# Shaping a minibinder against a hemerythrin-like domain

The target is a hemerythrin-like metal-binding domain protein from *Rubidibacter lacunae*, possibly one domain of the full protein. The binder has 89 residues. All structures and binding effects here are computed, not measured.

Target sequence: MLDSYLLTNTREPNGMSIAPWSDEYCTDHHVIDTQHQTLFELVNRIHDAIIAGESHCSAVRAMLADFEVLAQEHFELEEELMRTYQYPNYEVHFGMHRRLCRKVRSALEKYDRDTDAFSHDVPQVLADWMIHHIRGEDRQTIAFLQSRIKAPATTLKA

Starting binder: QSEGLSEEEKKKEKIFEVAVLLTEISDALYDILDSDKYSASKRKQIKKAVSKIIEDLEKLLEQYKDADENYGEMGEKNLKRIKRLLKEL

Predicted structure:
């Protein structure tokens, strides 16, 4: 019910979002682009709640836990695609995913030990991570995968 | 052999490594500030040690950041976060 305040009184003015979505982040893979957009929206909601003075609310913790689950699902999709199409830089990309998962889990565990520890810093760190990861790893990976999906596999047909 | 990497590729690997190191230091400082395990005296020792390390990393960041705009930005943002966290330490 009260989370609807954030939804109904959205000040979605792009000037207030810490992670505004931009078409420059599109990878031309619809599911991945949708997952990226949802992750951006979740980070923005976490940030807005903290700015509104609600950092100690269980709703903020719940949104960060939802971010962890969605990020894990998103990473699993990317990792499966990388394995299926034998992406040569799999280990580097997988390693970056592992770093984010550790960062989010650590933030959740710190919140559970000390609710005053939930820093205004967390949503900015997540936003920066997502932007740099999409630009550095995801766009390269998806461009490779799309070239493999559109190009015919090696055929033995004469 | 790995020696076959172009100079541009070597620079891109370096800026990636620098950006990742700065990110890890930034996260470690955040963990230290959040922990009750470290006395005020120990925190001052850590602050001094990290300050010396980031002097070298800042030079490497300036040297290599133009090899990849994205990782250069990642490094710069984490360096700013480190400097802020050090003030709190």
């Amino acid at each position: 019910m009260l989370d609807s305040y954030l939804l109904t009184n959205t000040r979605e003015p792009n000037g207030m979002s810490i992670a505004p979505w931009s078409d420059e982040y599109c990878t031309d893979h619809h599911v991945i682009d949708t997952q990226h957009q949802t992750l951006f929206e979740l980070v923005n909601r976490i940030h807005d709640a903290i700015i509104a003075g609600e950092s100690h609310c269980s709703a903020v913790r719940a949104m960060l836990a939802d971010f962890e689950v969605l990020a894990q699902e998103h990473f699993e999709l990317e990792e499966e695609l990388m394995r299926t199409y034998q992406y040569p830089n799999y280990e580097v990309h997988f390693g970056m995913h592992r770093r984010l998962c550790r960062k989010v889990r650590s933030a959740l565990e710190k919140y559970d030990r000390d609710t005053d520890a939930f820093s205004h810093d967390v949503p900015q760190v997540l936003a920066d991570w997502m932007i740099h990861h999409i630009r550095g790893e995801d766009r390269q990976t998806i461009a490779f995968l799309q070239s493999r999906i559109k190009a015919p596999a090696t055929t033995l047909k004469a | 052999q790995s020696e076959g990497l172009s100079e541009e590729e070597k620079k891109k690997e370096k800026i990636f490594e620098v950006a990742v190191l700065l990110t890890e230091i930034s996260d470690a400082l955040y963990d230290i500030l959040d922990s009750d395990k470290y006395s005020a005296s120990k925190r001052k020792q850590i602050k001094k040690a990290v300050s010396k390390i980031i002097e070298d990393l800042e030079k490497l960041l300036e040297q290599y950041k133009d090899a990849d705009e994205n990782y250069g930005e990642m490094g710069e943002k984490n360096l700013k976060r480190i400097k802020r966290l050090l003030k709190e330490l």

The binder rests its helices 1 and 3 on a mostly helical face of the target. On helix 1, F16 packs against target V92 and M96, and Y30 against K110 and S119. Binder E24, D27 and D31 form salt bridges with target R99, K103 and K110, respectively.

On helix 3, N70, M74 and K77 gather around target H132, while Y71 lies against G136 and E137. Binder E73 pairs with target R135, K77 with D128, and R81 and R84 with D121.

Each mutant is made from, and compared with, the best design so far, called the incumbent. Mutated positions always belong to the binder.

## M74→W and K77→V

With M74→W and K77→V on helix 3, the modelled interaction gets stronger. Methionine packed only against target H132, whereas tryptophan also reaches M96 and W129. Valine gives up lysine's salt bridge to target D128 and its packing on H132. The broad indole ring plausibly outweighs that loss, though neither mutation is tested alone. This mutant becomes the incumbent.

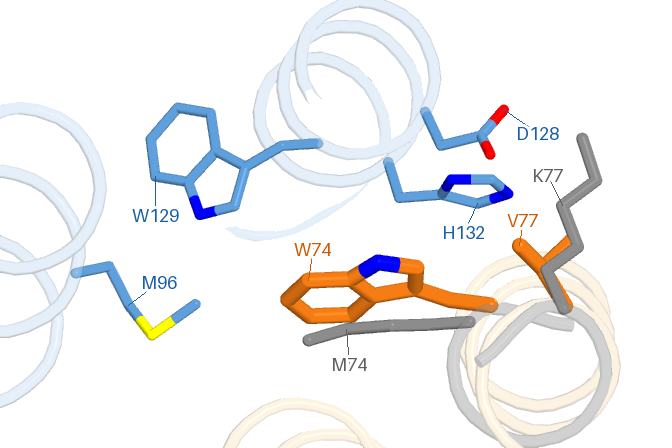
M74→W and K77→V beside target M96, D128, W129 and H132, with old side chains gray, new ones orange and target residues blue. Only one of the repeated predictions is pictured each time, with dashes for its possible hydrogen bonds; only those that persist from model to model count as bonds in the text.

## N70→Q and R81→Q

Together, N70→Q and R81→Q are predicted to diminish binding sharply. N70 hydrogen-bonded to the backbone of target H132, and R81 paired with D121 while lying on V125. Glutamine lengthens the first side chain and neutralizes the second, and either could matter. The mutant cannot be placed reliably on the target, so the incumbent stays.

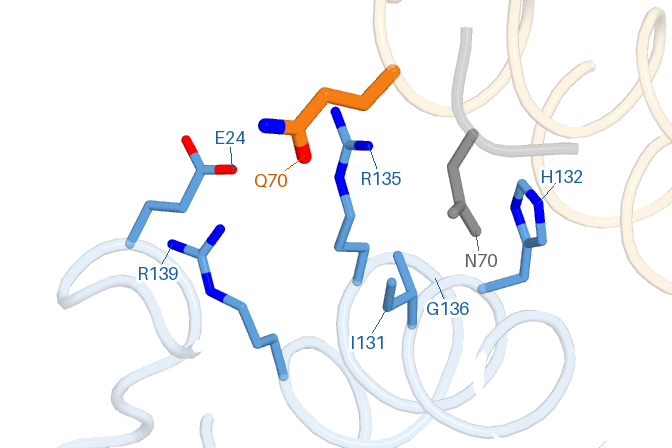
N70→Q near target H132, R135 and G136.

## F16→L and W74→M

Combining F16→L with W74→M makes the modelled interaction much weaker. Leucine leaves target V92 and merely grazes M96. The restored methionine keeps H132 but loses M96 and W129. Both mutations remove aromatic surface, probably leaving this hydrophobic patch poorly covered, and the pair is dropped.

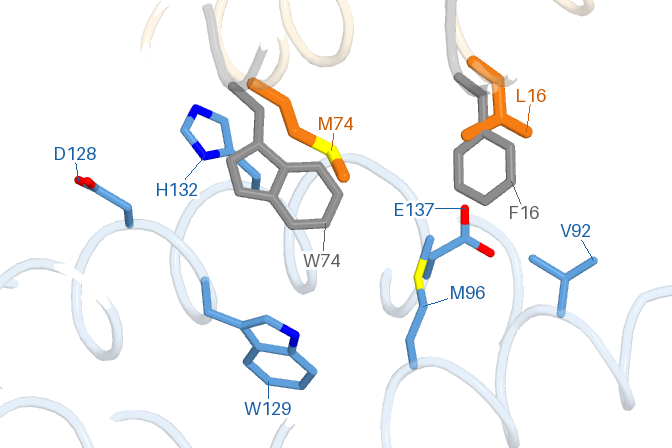
W74→M and F16→L with target V92, M96, W129 and H132.

## F16→Y

F16→Y alone is predicted to diminish binding greatly. The incumbent's phenylalanine packs against target V92, but with tyrosine no dependable binding mode emerges. The only addition is a hydroxyl, which suggests that the site tolerates extra length or polarity poorly. F16 stays.

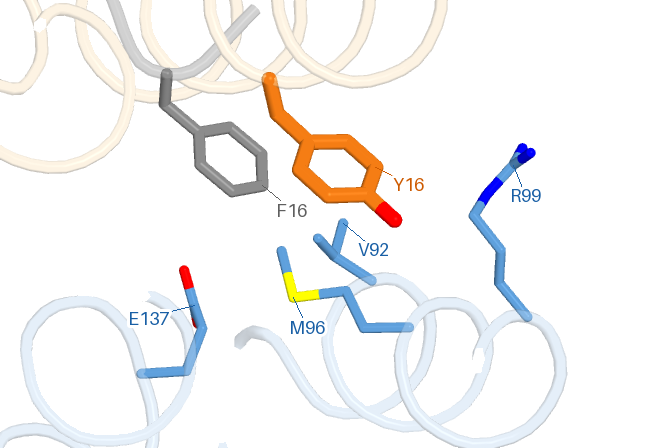
F16→Y near target V92, M96 and E137.

## F16→K and R81→V

With F16→K and R81→V, the modelled interaction gets far weaker. A charge replaces the ring on target V92, and a short nonpolar side chain replaces the arginine paired with D121. Either could be costly, and the uncertain placement leaves no new contacts to read. Neither is kept.

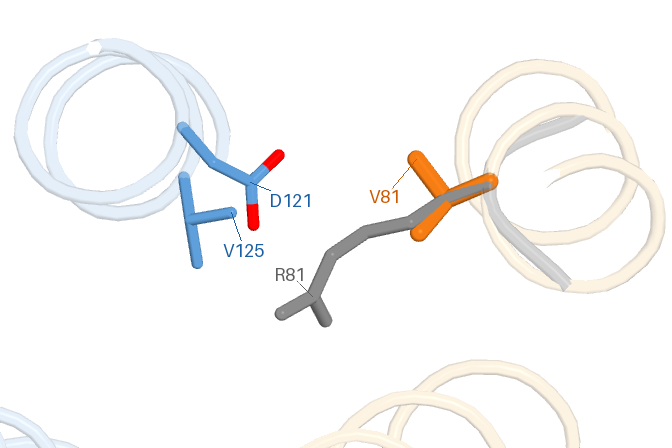
R81→V with target D121 and V125, the mutant laid onto the earlier design's pose.

## F16→Y and E24→F

Pairing F16→Y with E24→F again leaves the modelled interaction far weaker, with no trustworthy pose. Binder E24 lay against target R99, whose charge phenylalanine cannot complement. Since F16→Y already causes a large predicted loss alone, this discarded mutant says little about position 24.

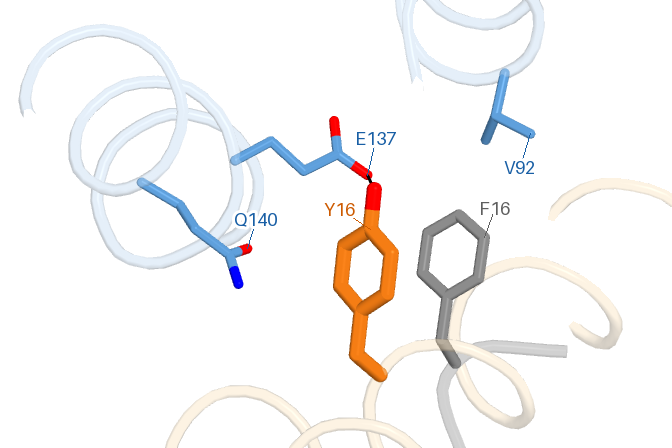
F16→Y beside target V92, E137 and Q140.

## N70→D and E73→D

N70→D with E73→D is predicted to diminish binding severely, and the incumbent stands. Aspartate at 70 lacks the amide that can donate a hydrogen bond to the target H132 backbone. At 73 it keeps the charge but may be too short to reach target R135. The pose is too uncertain to check either idea.

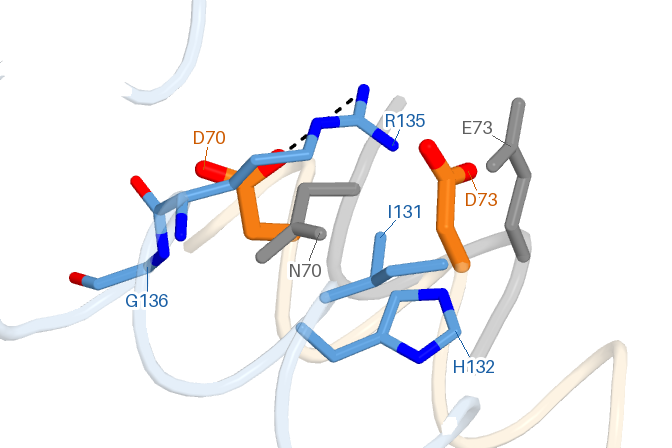
N70→D and E73→D around target H132 and R135.

## D31→N

After D31→N on helix 1, the modelled interaction gets much weaker. In the incumbent, D31 only brushes target S106, and the mutant has no reliable pose. Losing negative charge near the target's lysines may contribute, but the contacts do not explain so large an effect. D31 is retained.

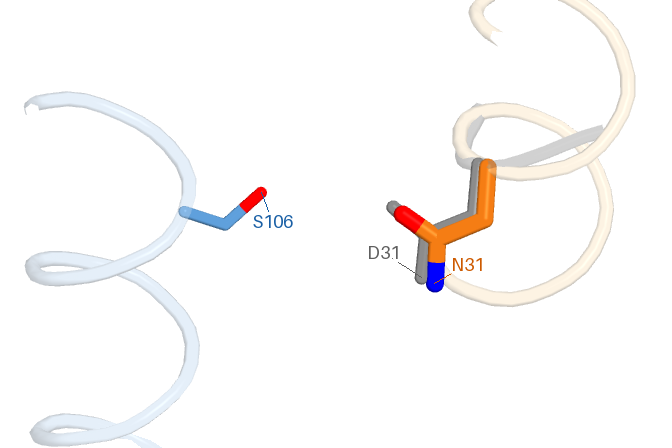
D31→N next to target S106, the mutant laid onto the earlier design's pose.

## Y71→K

Y71→K on helix 3 is predicted to boost binding. Tyrosine packed against target G136 and E137 and hydrogen-bonded to E137. Lysine replaces this with a salt bridge to E137, suggesting that an opposite charge suits this glutamate better than a polar ring does. Binder R81 also switches from target D121 to D128. The mutant takes over as incumbent.

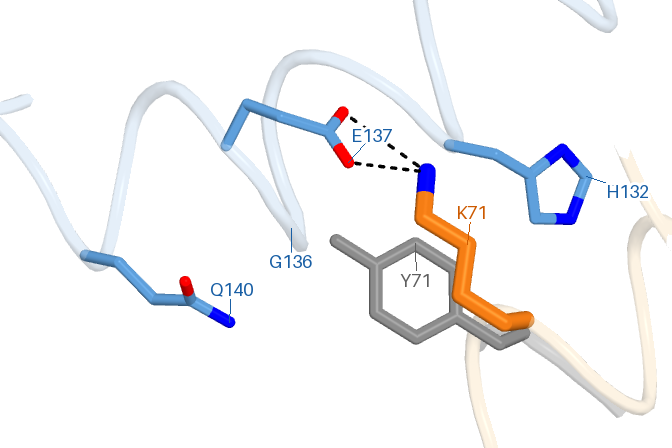
Y71→K with target H132, G136 and E137.

## T23→D and Y30→S

When T23→D joins Y30→S on helix 1, the modelled interaction gets stronger. Threonine had no steady partner, while aspartate forms a salt bridge with target K103. Serine gives up tyrosine's packing on target S119 and D121, keeping only light contact with K110 and S119. Binder R81 returns to D121. The new charge pair is a plausible source of the gain, but removing the ring could also help. Both mutations enter the incumbent.

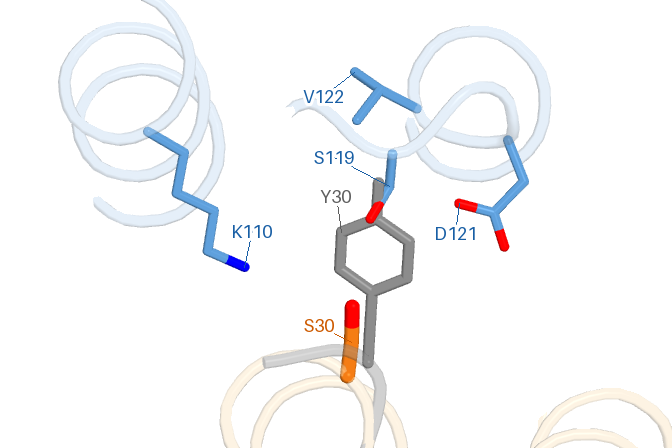
Y30→S near target K110, S119 and D121.

## R84→K

R84→K leaves predicted binding essentially unchanged. By now the arginine only skims target D121, and lysine finds no steady partner, so there seems little to lose. Binder R81 picks up a salt bridge to target D128 without evident benefit. The incumbent keeps R84.

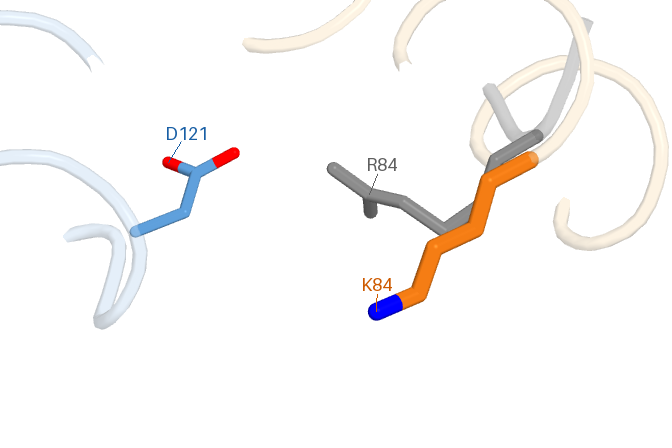
R84→K beside target D121.

## F16→D and D31→T

F16→D and D31→T together are predicted to diminish binding and are not adopted. Aspartate loses the packing on target V92 and M96 and brings a like charge close to E137. Threonine loses the salt bridge that D31 now makes with target K110, and binder K71 loses a hydrogen bond to the H132 backbone. The contacts do not explain why this loss is milder than with F16→Y or D31→N on an earlier incumbent.

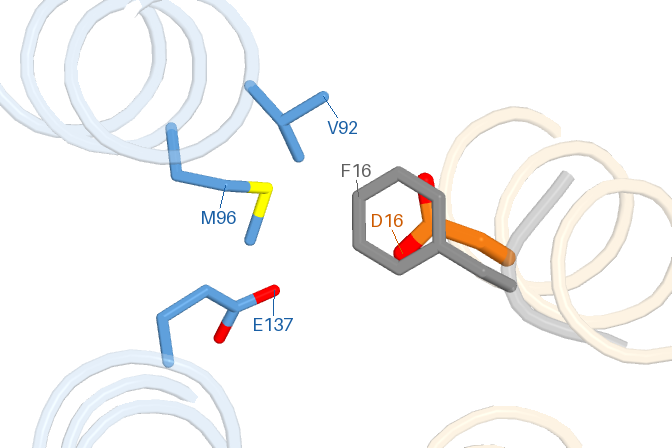
F16→D with target V92, M96 and E137.

## K71→L and R84→K

With K71→L and R84→K, the modelled interaction gets much weaker. K71 bonded to target E137 and the H132 backbone, whereas leucine has no polar group and makes no steady contact. Because R84→K alone made little difference, K71→L is the likely cause. The incumbent holds.

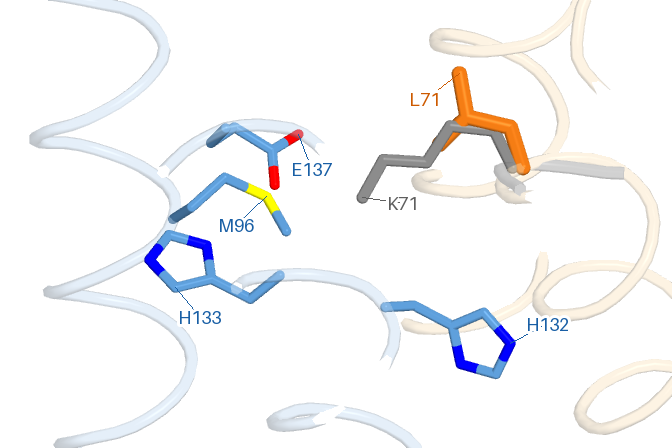
K71→L near target H132, H133 and E137.

## F16→L and R81→V

A large drop in predicted binding follows F16→L with R81→V. Leucine only grazes target V92 and E137, where phenylalanine packed on V92 and M96. Valine reaches neither D121 nor V125. Both helices thus lose contacts, which new packing of binder D34 on target K110 apparently cannot offset. The mutant is set aside.

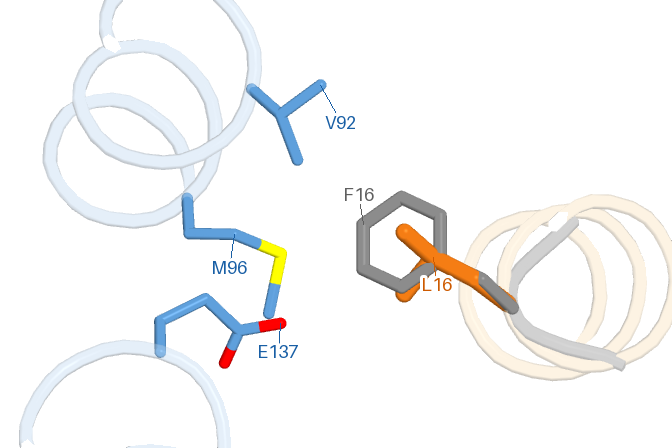
F16→L among target V92, M96 and E137.

## R84→E

R84→E has no appreciable effect on predicted binding. The faint contact with target D121 disappears, and glutamate makes no steady replacement. Tolerance of a charge reversal suggests that position 84 lies outside the working interface. The incumbent is unchanged.

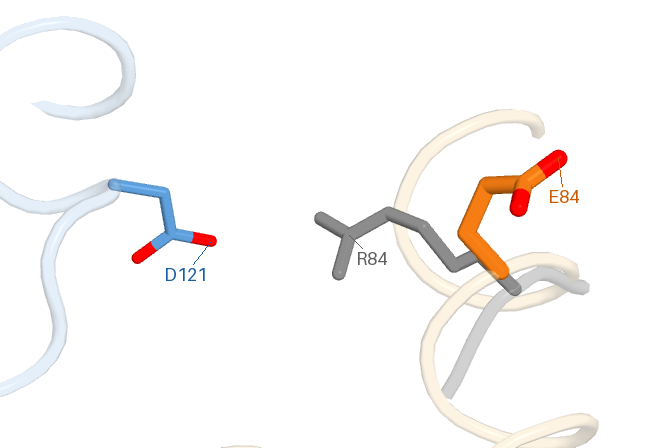
R84→E beside target D121.

## W74→T and R81→N

W74→T with R81→N makes the modelled interaction far weaker, and no credible pose remains. Threonine is probably too small to span target M96, W129 and H132, and asparagine cannot form arginine's salt bridge to D121. Their effects cannot be separated, and neither is carried forward.

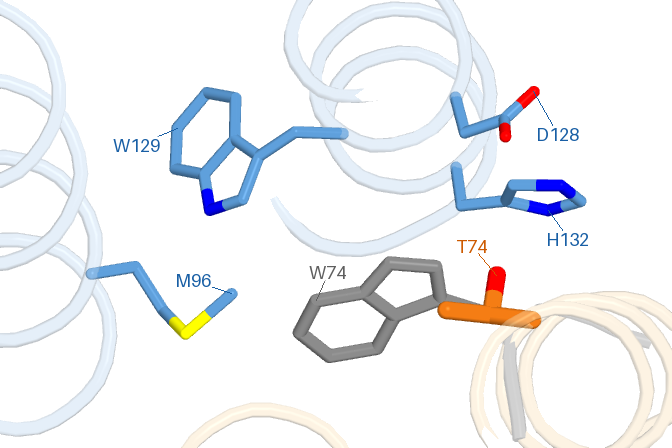
W74→T with target M96, W129 and H132, the mutant laid onto the earlier design's pose.

## D23→I and R81→M

D23→I and R81→M are predicted to diminish binding greatly. Their salt bridges to target K103 and D121 vanish, leaving isoleucine brushing M96 and R99, and methionine brushing V125. The binder shifts. W74 gains target H133 and D34 packs on K110, but binder V20, D27 and D31 lose contacts with R99, K103 and K110. The charge pairs may therefore help hold the helices in register. The incumbent stays.

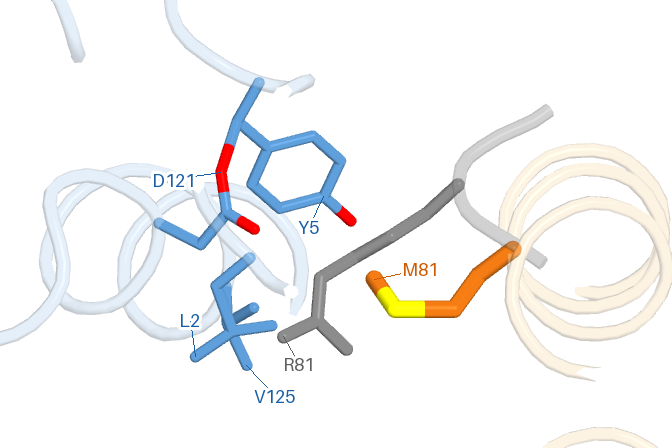
R81→M near target D121 and V125.

## What this target wants

The best design carries T23→D, Y30→S, Y71→K, M74→W and K77→V. Its modelled interaction is far stronger than the starting design's, and its interface is predicted with confidence.

Final binder: QSEGLSEEEKKKEKIFEVAVLLDEISDALSDILDSDKYSASKRKQIKKAVSKIIEDLEKLLEQYKDADENKGEWGEVNLKRIKRLLKEL

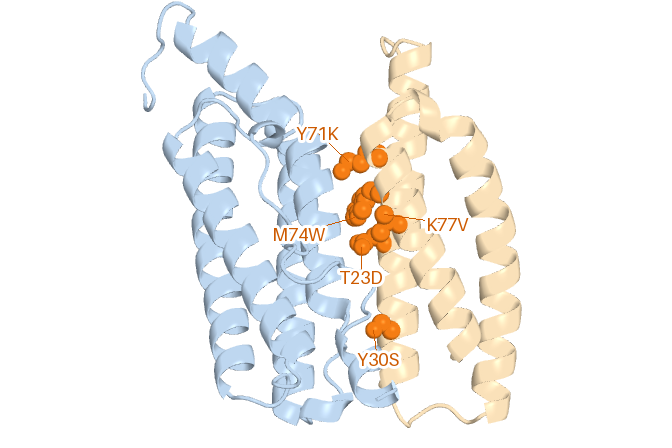
The final complex, with the target pale blue, the binder pale orange and side chains that differ from the start as orange spheres.

The predictions favor an aromatic center, with binder F16 on target V92 and M96, and W74 across M96, W129 and H132. Binder V20 and V77 add packing against target R99 and D128.

Around that center, they favor complementary charges. Helix 1 presents acids: E24 to target R99, D23 and D27 to K103, and D31 and D34 to K110. Helix 3 offers K71 to target E137, E73 to R135 and R81 to D121, while the N70 amide meets the H132 backbone. The evidence is most direct for positions 16, 31 and 71, since the other interface positions change only in pairs or not at all.

The predictions disfavor smaller or more polar side chains at 16, even tyrosine, along with a neutral residue at 31 and leucine at 71. Every mutant that replaces N70, W74 or R81 also has much weaker predicted binding, so these are best preserved. Position 30 appears not to need a ring, and position 84 accepts either charge.